The target is human PH domain leucine-rich repeat-containing protein phosphatase 2 (PHLPP2).

Target sequence: SHGLAEMAGQRNKLCVSALAMDSFAEGVGAVYGMFDGDRNEELPRLLQCTMADVLLEEVQQSTNDTVFMANTFLVSHRKLGMAGQKLGSSALLCYIRPDTADPASSFSLTVANVGTCQAVLCRGGKPVPLSKVFSLEQDPEEAQRVKDQKAIITEDNKVNGVTCCTRMLGCTYLYPWILPKPHISSTPLTIQDELLILGNKALWEHLSYTEAVNAVRHVQDPLAAAKKLCTLAQSYGCQDNVGAMVVYL

Starting nanobody, numbered sequentially along the chain: EVQLVESGGGLVKPGGSLRLSCAASGFTFSSYDAAWFRQAPGKEREFVSAIRSGGDETYADSVKGRFTISRDNAKNSLYLQMNSLRAEDTAVYYCAAEELEFKDQFMEGYDVWGQGTLVTVSS

Here is the predicted structure of the unmutated complex.
């Protein structure tokens, strides 16, 4: 089960969207996603409406988690077409499926992301980050890649003065500096795995991973848990769009 | 250091032939999928041909029957034999490689790239 909260804050648009399917691919698995367009609502809505269908097709063509997740992002990026020329979106996708090869774990979790939305797993009461922050500030290898490809990094630490984020779906006019190829991690799930938190940039700018896990770990209703995370971020001064999803495992 | 280096580009008349080579170093080339892409002035980089580590070949429709991709894993080399060349084949040709079996026509899936070699087809 899951709970989702999205709050506009002080903005007049909601540019965060989410995808939640507790029963995906004829009930074989589950998929959860979060998309953040920063200042555009168009791309998060397109991804919300299309990415599950792309994943469904790709899982039929490969059993390798890294392959079908990467292809899902690459195909979704291309399907944005002209809408993705100058607009971009962070994308985070989590896929849970049966793991028949490991009788100690009935399910596996694969997490893929570009941008600044993050997924955190509560394992034995402790946060386990499963995604990567793609920014010039937090990822020196990404900063070096962009410099080696001759991008202009402005004084405010942005690629060509546009964005600090080095990967996203869309923004094709900034290729090859801004890339759609995701970070992907997989882990088998066990009884130690209590819940999964998806959040956009604004959430994680205001809550540590430990604080988020502690805030929701004993909340019985996942909708109440998601609302608690967003409300905490707002009480700490968040004025941007904030989104949180809590998935009970 | 992981590297791909193209060679064999040049000027050729329409209807002529040219063979491109790509030398790989710094990684186990035999386990990688490899591809050729090309970019004409003012145009988007486009897929030309790919060969998987297991030997399966794919081609863009515009080059089928005229171009042949091949690899020599003992020499860590990738080749593109280009026959019946046309003016629209004029472009910088790039060699690319990736260990995973991503969709081979999407340039964004390849992590390793060469610097390119220019092919000019003109009278």
């Amino acid at each position: 089960s899951h709970g989702l909260a999205e709050m506009a804050g002080q903005r007049n648009k909601l540019c965060v969207s989410a995808l939640a399917m507790d029963s995906f691919a004829e009930g074989v698995g589950a998929v959860y996603g979060m998309f953040d367009g920063d200042r555009n609502e168009e791309l998060p809505r397109l991804l919300q409406c299309t990415m599950a269908d792309v994943l469904l097709e790709e899982v039929q063509q490969s059993t390798n988690d890294t392959v079908f997740m990467a292809n899902t992002f690459l195909v979704s990026h291309r399907k944005l077409g002209m809408a993705g020329q100058k607009l971009g979106s962070s994308a985070l996708l989590c896929y849970i499926r049966p793991d028949t090869a490991d009788p100690a774990s009935s399910f596996s979790l694969t997490v893929a992301n570009v941008g600044t939305c993050q997924a955190v797993l509560c394992r034995g009461g402790k946060p386990v980050p499963l995604s990567k922050v793609f920014s010039l500030e937090q990822d020196p290898e990404e900063a070096q890649r962009v410099k080696d490809q001759k991008a202009i990094i402005t004084e405010d630490n942005k690629v060509n003065g546009v964005t600090c984020c080095t990967r996203m779906l869309g923004c094709t006019y900034l290729y090859p500096w801004i890339l759609p190829k995701p970070h992907i991690s997989s882990t088998p799930l066990t009884i130690q795995d209590e819940l999964l938190i998806l959040g956009n940039k604004a959430l994680w700018e205001h809550l540590s991973y430990t604080e988020a896990v502690n805030a929701v770990r004993h909340v019985q209703d996942p909708l109440a848990a998601a609302k608690k995370l967003c409300t905490l971020a707002q009480s700490y001064g968040c004025q941007d769009n904030v989104g949180a999803m809590v998935v009970y495992l | 250091e992981v590297q791909l280096v193209e060679s064999g580009g040049g000027l050729v008349k329409p209807g002529g032939s040219l063979r491109l080579s790509c030398a790989a170093s710094g990684f186990t080339f035999s386990s990688y999928d490899a591809a050729w892409f090309r970019q004409a002035p003012g145009k988007e980089r486009e897929f030309v041909s790919a060969i998987r580590s297991g030997g399966d070949e794919t081609y863009a429709d515009s080059v089928k029957g005229r171009f042949t991709i091949s690899r020599d894993n003992a020499k860590n080399s990738l080749y593109l034999q280009m026959n019946s060349l046309r003016a629209e084949d004029t472009a910088v040709y790039y060699c690319a490689a990736e260990e995973l079996e991503f969709k081979d026509q999407f340039m964004e899936g390849y992590d390793v790239w060469g610097q390119g070699t220019l092919v000019t087809v003109s009278s």

Every structure and binding outcome here is a computed prediction, with no laboratory measurement behind it.

## Design 1: G109K

G109, in the binder's CDR3 loop, makes a backbone hydrogen bond to target K181. Does G109K, which adds a long, positively charged side chain, reduce predicted binding to the target?

Yes, sharply. The nanobody can no longer be placed on the target with confidence, so there are no new contacts to interpret. Lysine may be too large for the site, and its charge may also repel K181. The starting design remains the running best.

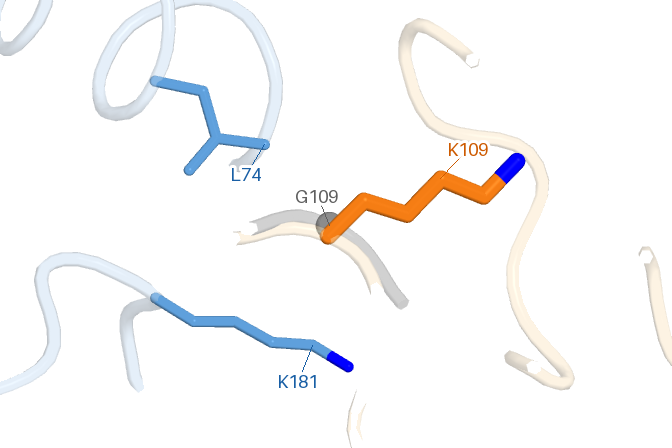
G109K beside target L74 and K181, with the old residue in gray, the new side chain in orange and target residues in blue. The close-ups each come from a single predicted structure, whose polar contacts are dashed; only those that persist from model to model count as bonds in the text.

## Design 2: G109Y

G109Y puts an uncharged aromatic ring on the same glycine, whose backbone bonds to target K181. Is the binder improved by this mutation?

It appears not; predicted binding worsens greatly, and again the modelled complex is unreliable. Since tyrosine and lysine both fare badly, their bulk is a likelier shared cause than charge.

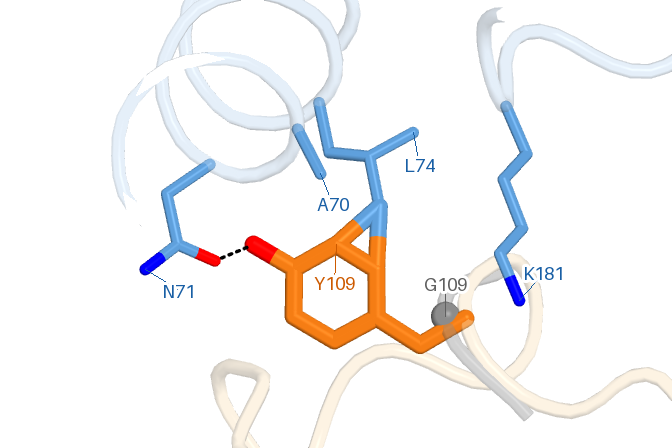
G109Y with target A70, N71, L74 and K181.

## Design 3: G109A

G109A adds a methyl group to the glycine that bonds to target K181. Is this variant predicted to be a stronger binder than the running best?

Yes, much stronger. A109 keeps the backbone hydrogen bond and gains no partner, so the contacts do not explain the improvement. Alanine may steady the loop by restricting its backbone, while staying small enough to fit where lysine and tyrosine seem not to. G109A is carried forward.

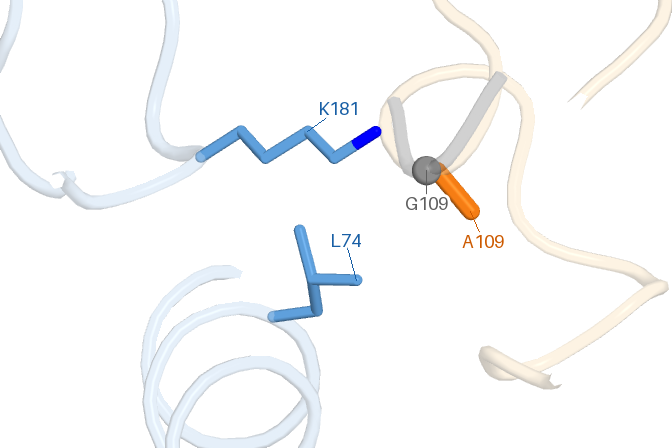
G109A with target L74 and K181.

## Design 4: F102M

Also in CDR3, binder F102 rests against target V67 and A70 on a helix, and K181 on a loop. Does F102M, which trades the ring for a flexible nonpolar chain, reduce predicted binding?

Yes, it reduces it. M102 keeps A70 and reaches target L74, but leaves V67 and K181. Binder K103 gains a hydrogen bond to target Q61, which does not make up the difference. Losing V67 may matter, as may the cost of holding a flexible chain still.

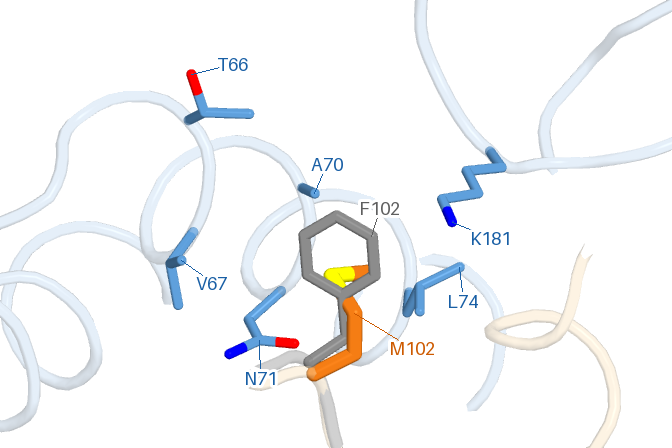
F102M with target T66, V67, A70, N71, L74 and K181.

## Design 5: M107K

M107, in the binder's CDR3, lies against Y175 in a target loop. Is the binder improved by M107K, which keeps a long chain but gives it a positive tip?

It appears not; predicted binding hardly changes. K107 still contacts Y175, though its charge sits near the like charge of target R78. Elsewhere, binder F102 picks up target T66, and binder D111 loses its packing against target K181. Lysine's hydrocarbon stem probably stands in for methionine. The running best keeps M107.

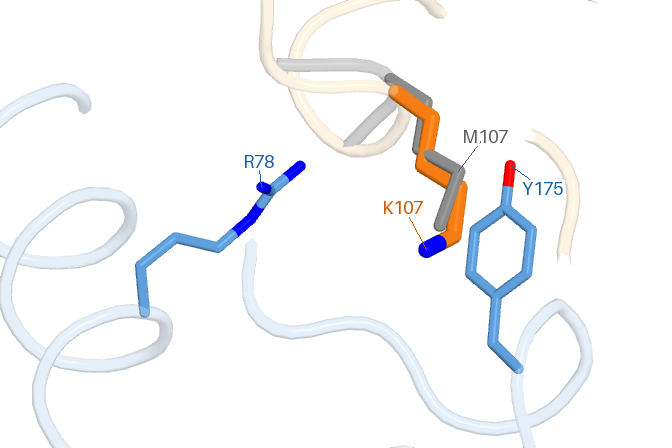
M107K with target R78 and Y175.

## Design 6: F102I

F102I replaces the ring touching target V67, A70 and K181 with a branched aliphatic side chain. Is this variant expected to bind more strongly than the running best?

No, it is about equivalent. I102 contacts target V67, A70 and N71, while binder E98 loses its salt bridge to target K181. An aromatic ring thus seems unnecessary here, and any benefit along the helix may be offset by the lost bridge. F102 stays in the running best.

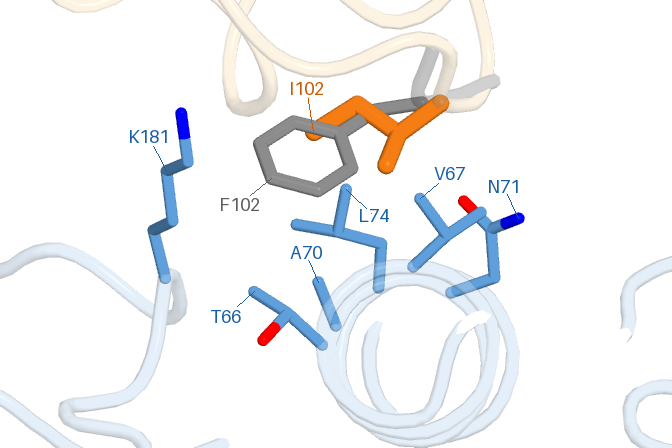
F102I with target T66, V67, A70, N71, L74 and K181.

## Design 7: F102L

Leucine is the same size as isoleucine but branches farther from the backbone. Does F102L, replacing the same ring against target V67, A70 and K181, reduce predicted binding?

No, it increases it. L102 gives up K181 but nestles against target V67, A70, N71 and L74, combining the helix contacts that methionine and isoleucine each make only in part. Its shape probably suits this largely nonpolar patch more closely. F102L joins G109A in the running best.

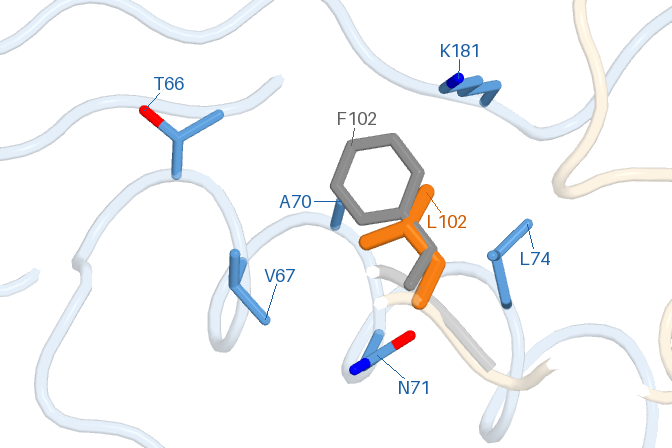
F102L with target T66, V67, A70, N71, L74 and K181.

## Design 8: L102S

Binder L102 now covers target V67, A70, N71 and L74. Is the binder improved by L102S, which offers a small side chain able to form hydrogen bonds?

It appears not; predicted binding falls steeply. S102 only grazes N71 and L74, and a new backbone hydrogen bond from binder M107 to target Y175 does not compensate. Serine is likely too short and too polar to cover the patch.

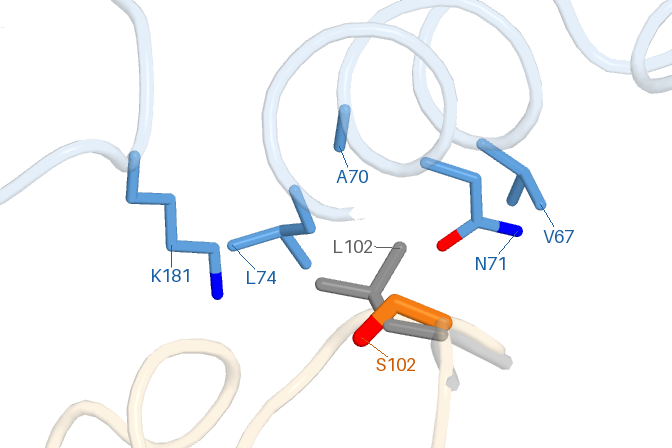
L102S with target V67, A70, N71, L74 and K181.

## Design 9: E98N

Near the start of CDR3, binder E98 forms a salt bridge with target K181. Is the E98N variant, with a shorter, neutral amide, predicted to be a stronger binder than the running best?

No, the two are roughly equivalent. N98 meets K181 through a hydrogen bond instead. A neutral polar partner seems adequate here, perhaps because a shorter, less flexible chain makes up for the missing charge. The mutation is not kept.

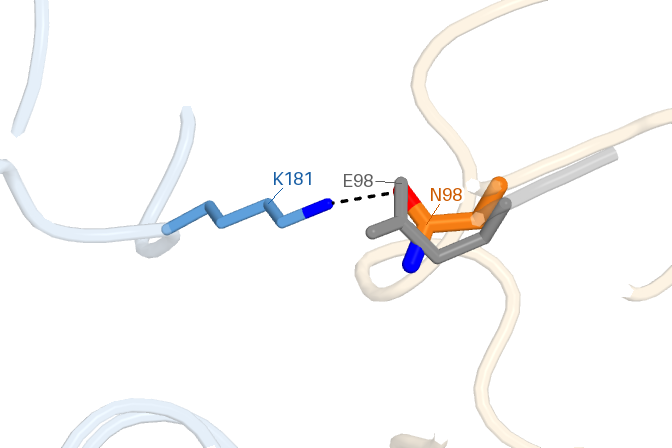
E98N with target K181.

## Design 10: E98W

E98W exchanges the glutamate paired with target K181 for a broad aromatic side chain. Does it reduce predicted binding?

Yes, by a large margin. The model yields no trustworthy arrangement of the complex, so the cause is uncertain. Tryptophan cannot accept a hydrogen bond from lysine as glutamate and asparagine do, and its bulk may disturb the base of the loop.

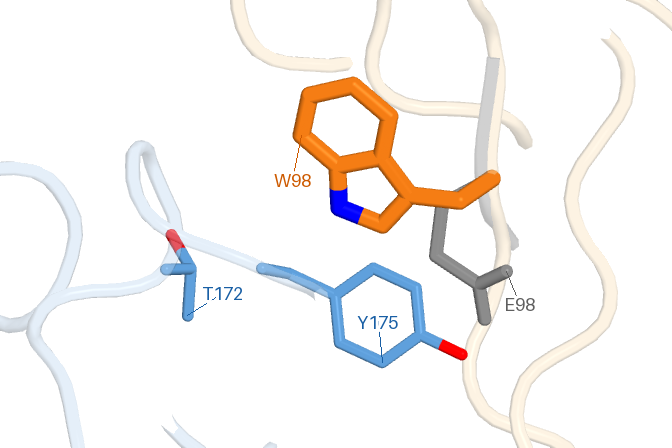
E98W with target T172 and Y175, the earlier binder superimposed on the new model.

## Design 11: E98D

E98D keeps the negative charge that faces target K181 and shortens the side chain by one carbon. Is the binder improved by this mutation?

It appears so; predicted binding strengthens. D98 makes a salt bridge to K181 just as glutamate does, so the contacts alone do not account for the gain. One reading is that aspartate combines the compactness of asparagine with the charge of glutamate. E98D is carried forward with F102L and G109A.

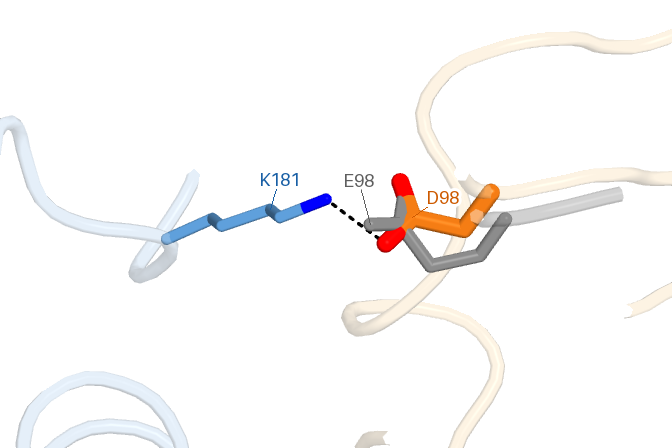
E98D with target K181.

## Design 12: M107E

M107E puts a negative charge on the binder position that leans against target Y175. Is this variant expected to be a stronger binder than the running best?

No, it comes out about level. E107 keeps the Y175 contact but forms no salt bridge with target R78. Binder L100 gains contact with target V67, while binder E108 loses contact with target H77. With methionine, lysine and glutamate faring alike, reaching Y175 seems to matter more than charge. M107 stays.

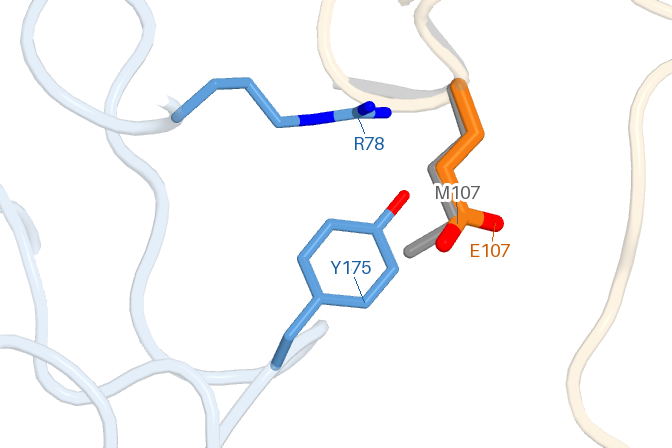
M107E with target R78 and Y175.

## Design 13: L102T

L102T places a short side chain bearing a methyl and a hydroxyl where leucine spans target V67, A70, N71 and L74. Does it reduce predicted binding?

Yes, it reduces it. T102 retains only N71, losing the nonpolar partners. The drop is milder than with serine, which fits the idea that this site rewards nonpolar bulk of a suitable shape.

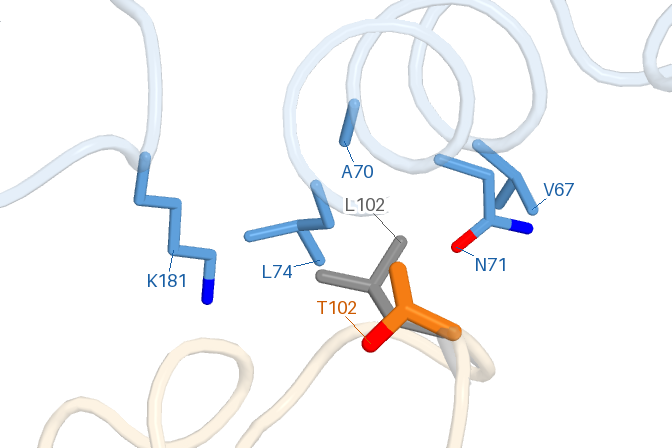
L102T with target V67, A70, N71, L74 and K181.

## Design 14: K103S

K103, in the binder's CDR3, forms a salt bridge with target E58, lies along target N71 and V75, and makes a backbone hydrogen bond to N71. Is the binder improved by K103S, which substitutes a short polar side chain?

It appears not; predicted binding worsens. S103 keeps the backbone bond and adds another hydrogen bond to N71, but the salt bridge and packing disappear. Binder E108 also loses contact with target H77. Lysine's length and charge probably supply more than the added bond does, though this mutation cannot separate the two. K103 stays.

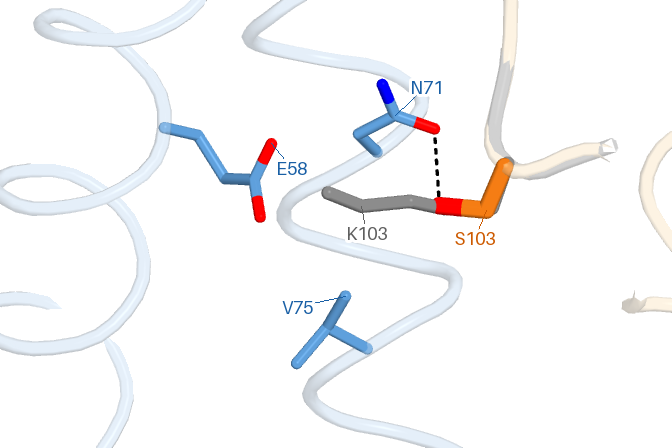
K103S with target E58, N71 and V75.

The best design overall carries E98D, F102L and G109A, and is predicted to bind far better than the start, with a confidently modelled interface.

Its sequence: EVQLVESGGGLVKPGGSLRLSCAASGFTFSSYDAAWFRQAPGKEREFVSAIRSGGDETYADSVKGRFTISRDNAKNSLYLQMNSLRAEDTAVYYCAADELELKDQFMEAYDVWGQGTLVTVSS

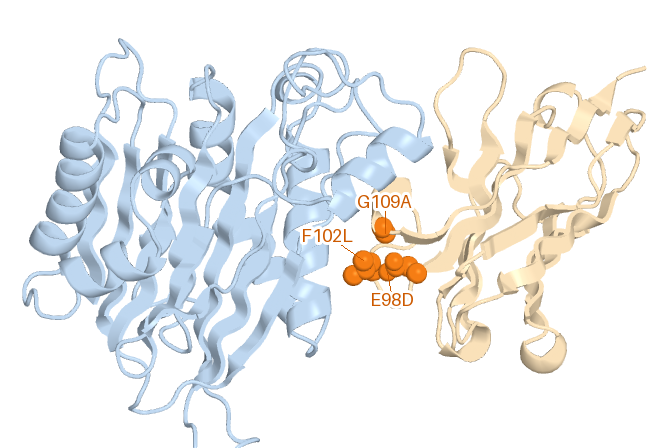
The whole final complex, with the target in pale blue, the binder in pale orange and the side chains of E98D, F102L and G109A as orange spheres.

The predictions favor a binder whose CDR3 covers the target's helical surface with nonpolar side chains and pairs with the charges around it. Leucine is the best residue tried at binder position 102, against target V67, A70, N71 and L74. A long, positive side chain at 103 reaches target E58, a short acid at 98 pairs with target K181, and alanine is preferred at 109, where the backbone also bonds to K181. Position 107 accepts a long side chain of either charge, or none, against target Y175.

The other modelled contacts come from binder residues that are never varied, so their preferences are untested. L100 touches target T66, and F106 lies on target L74, V75 and R78. E108 bridges to target R78 while touching H77, Y175 and P180, and D111 bridges to target K181.

The predictions argue against bulky residues at binder position 109, tryptophan at 98, methionine or small polar residues at 102, and shortening K103 to serine.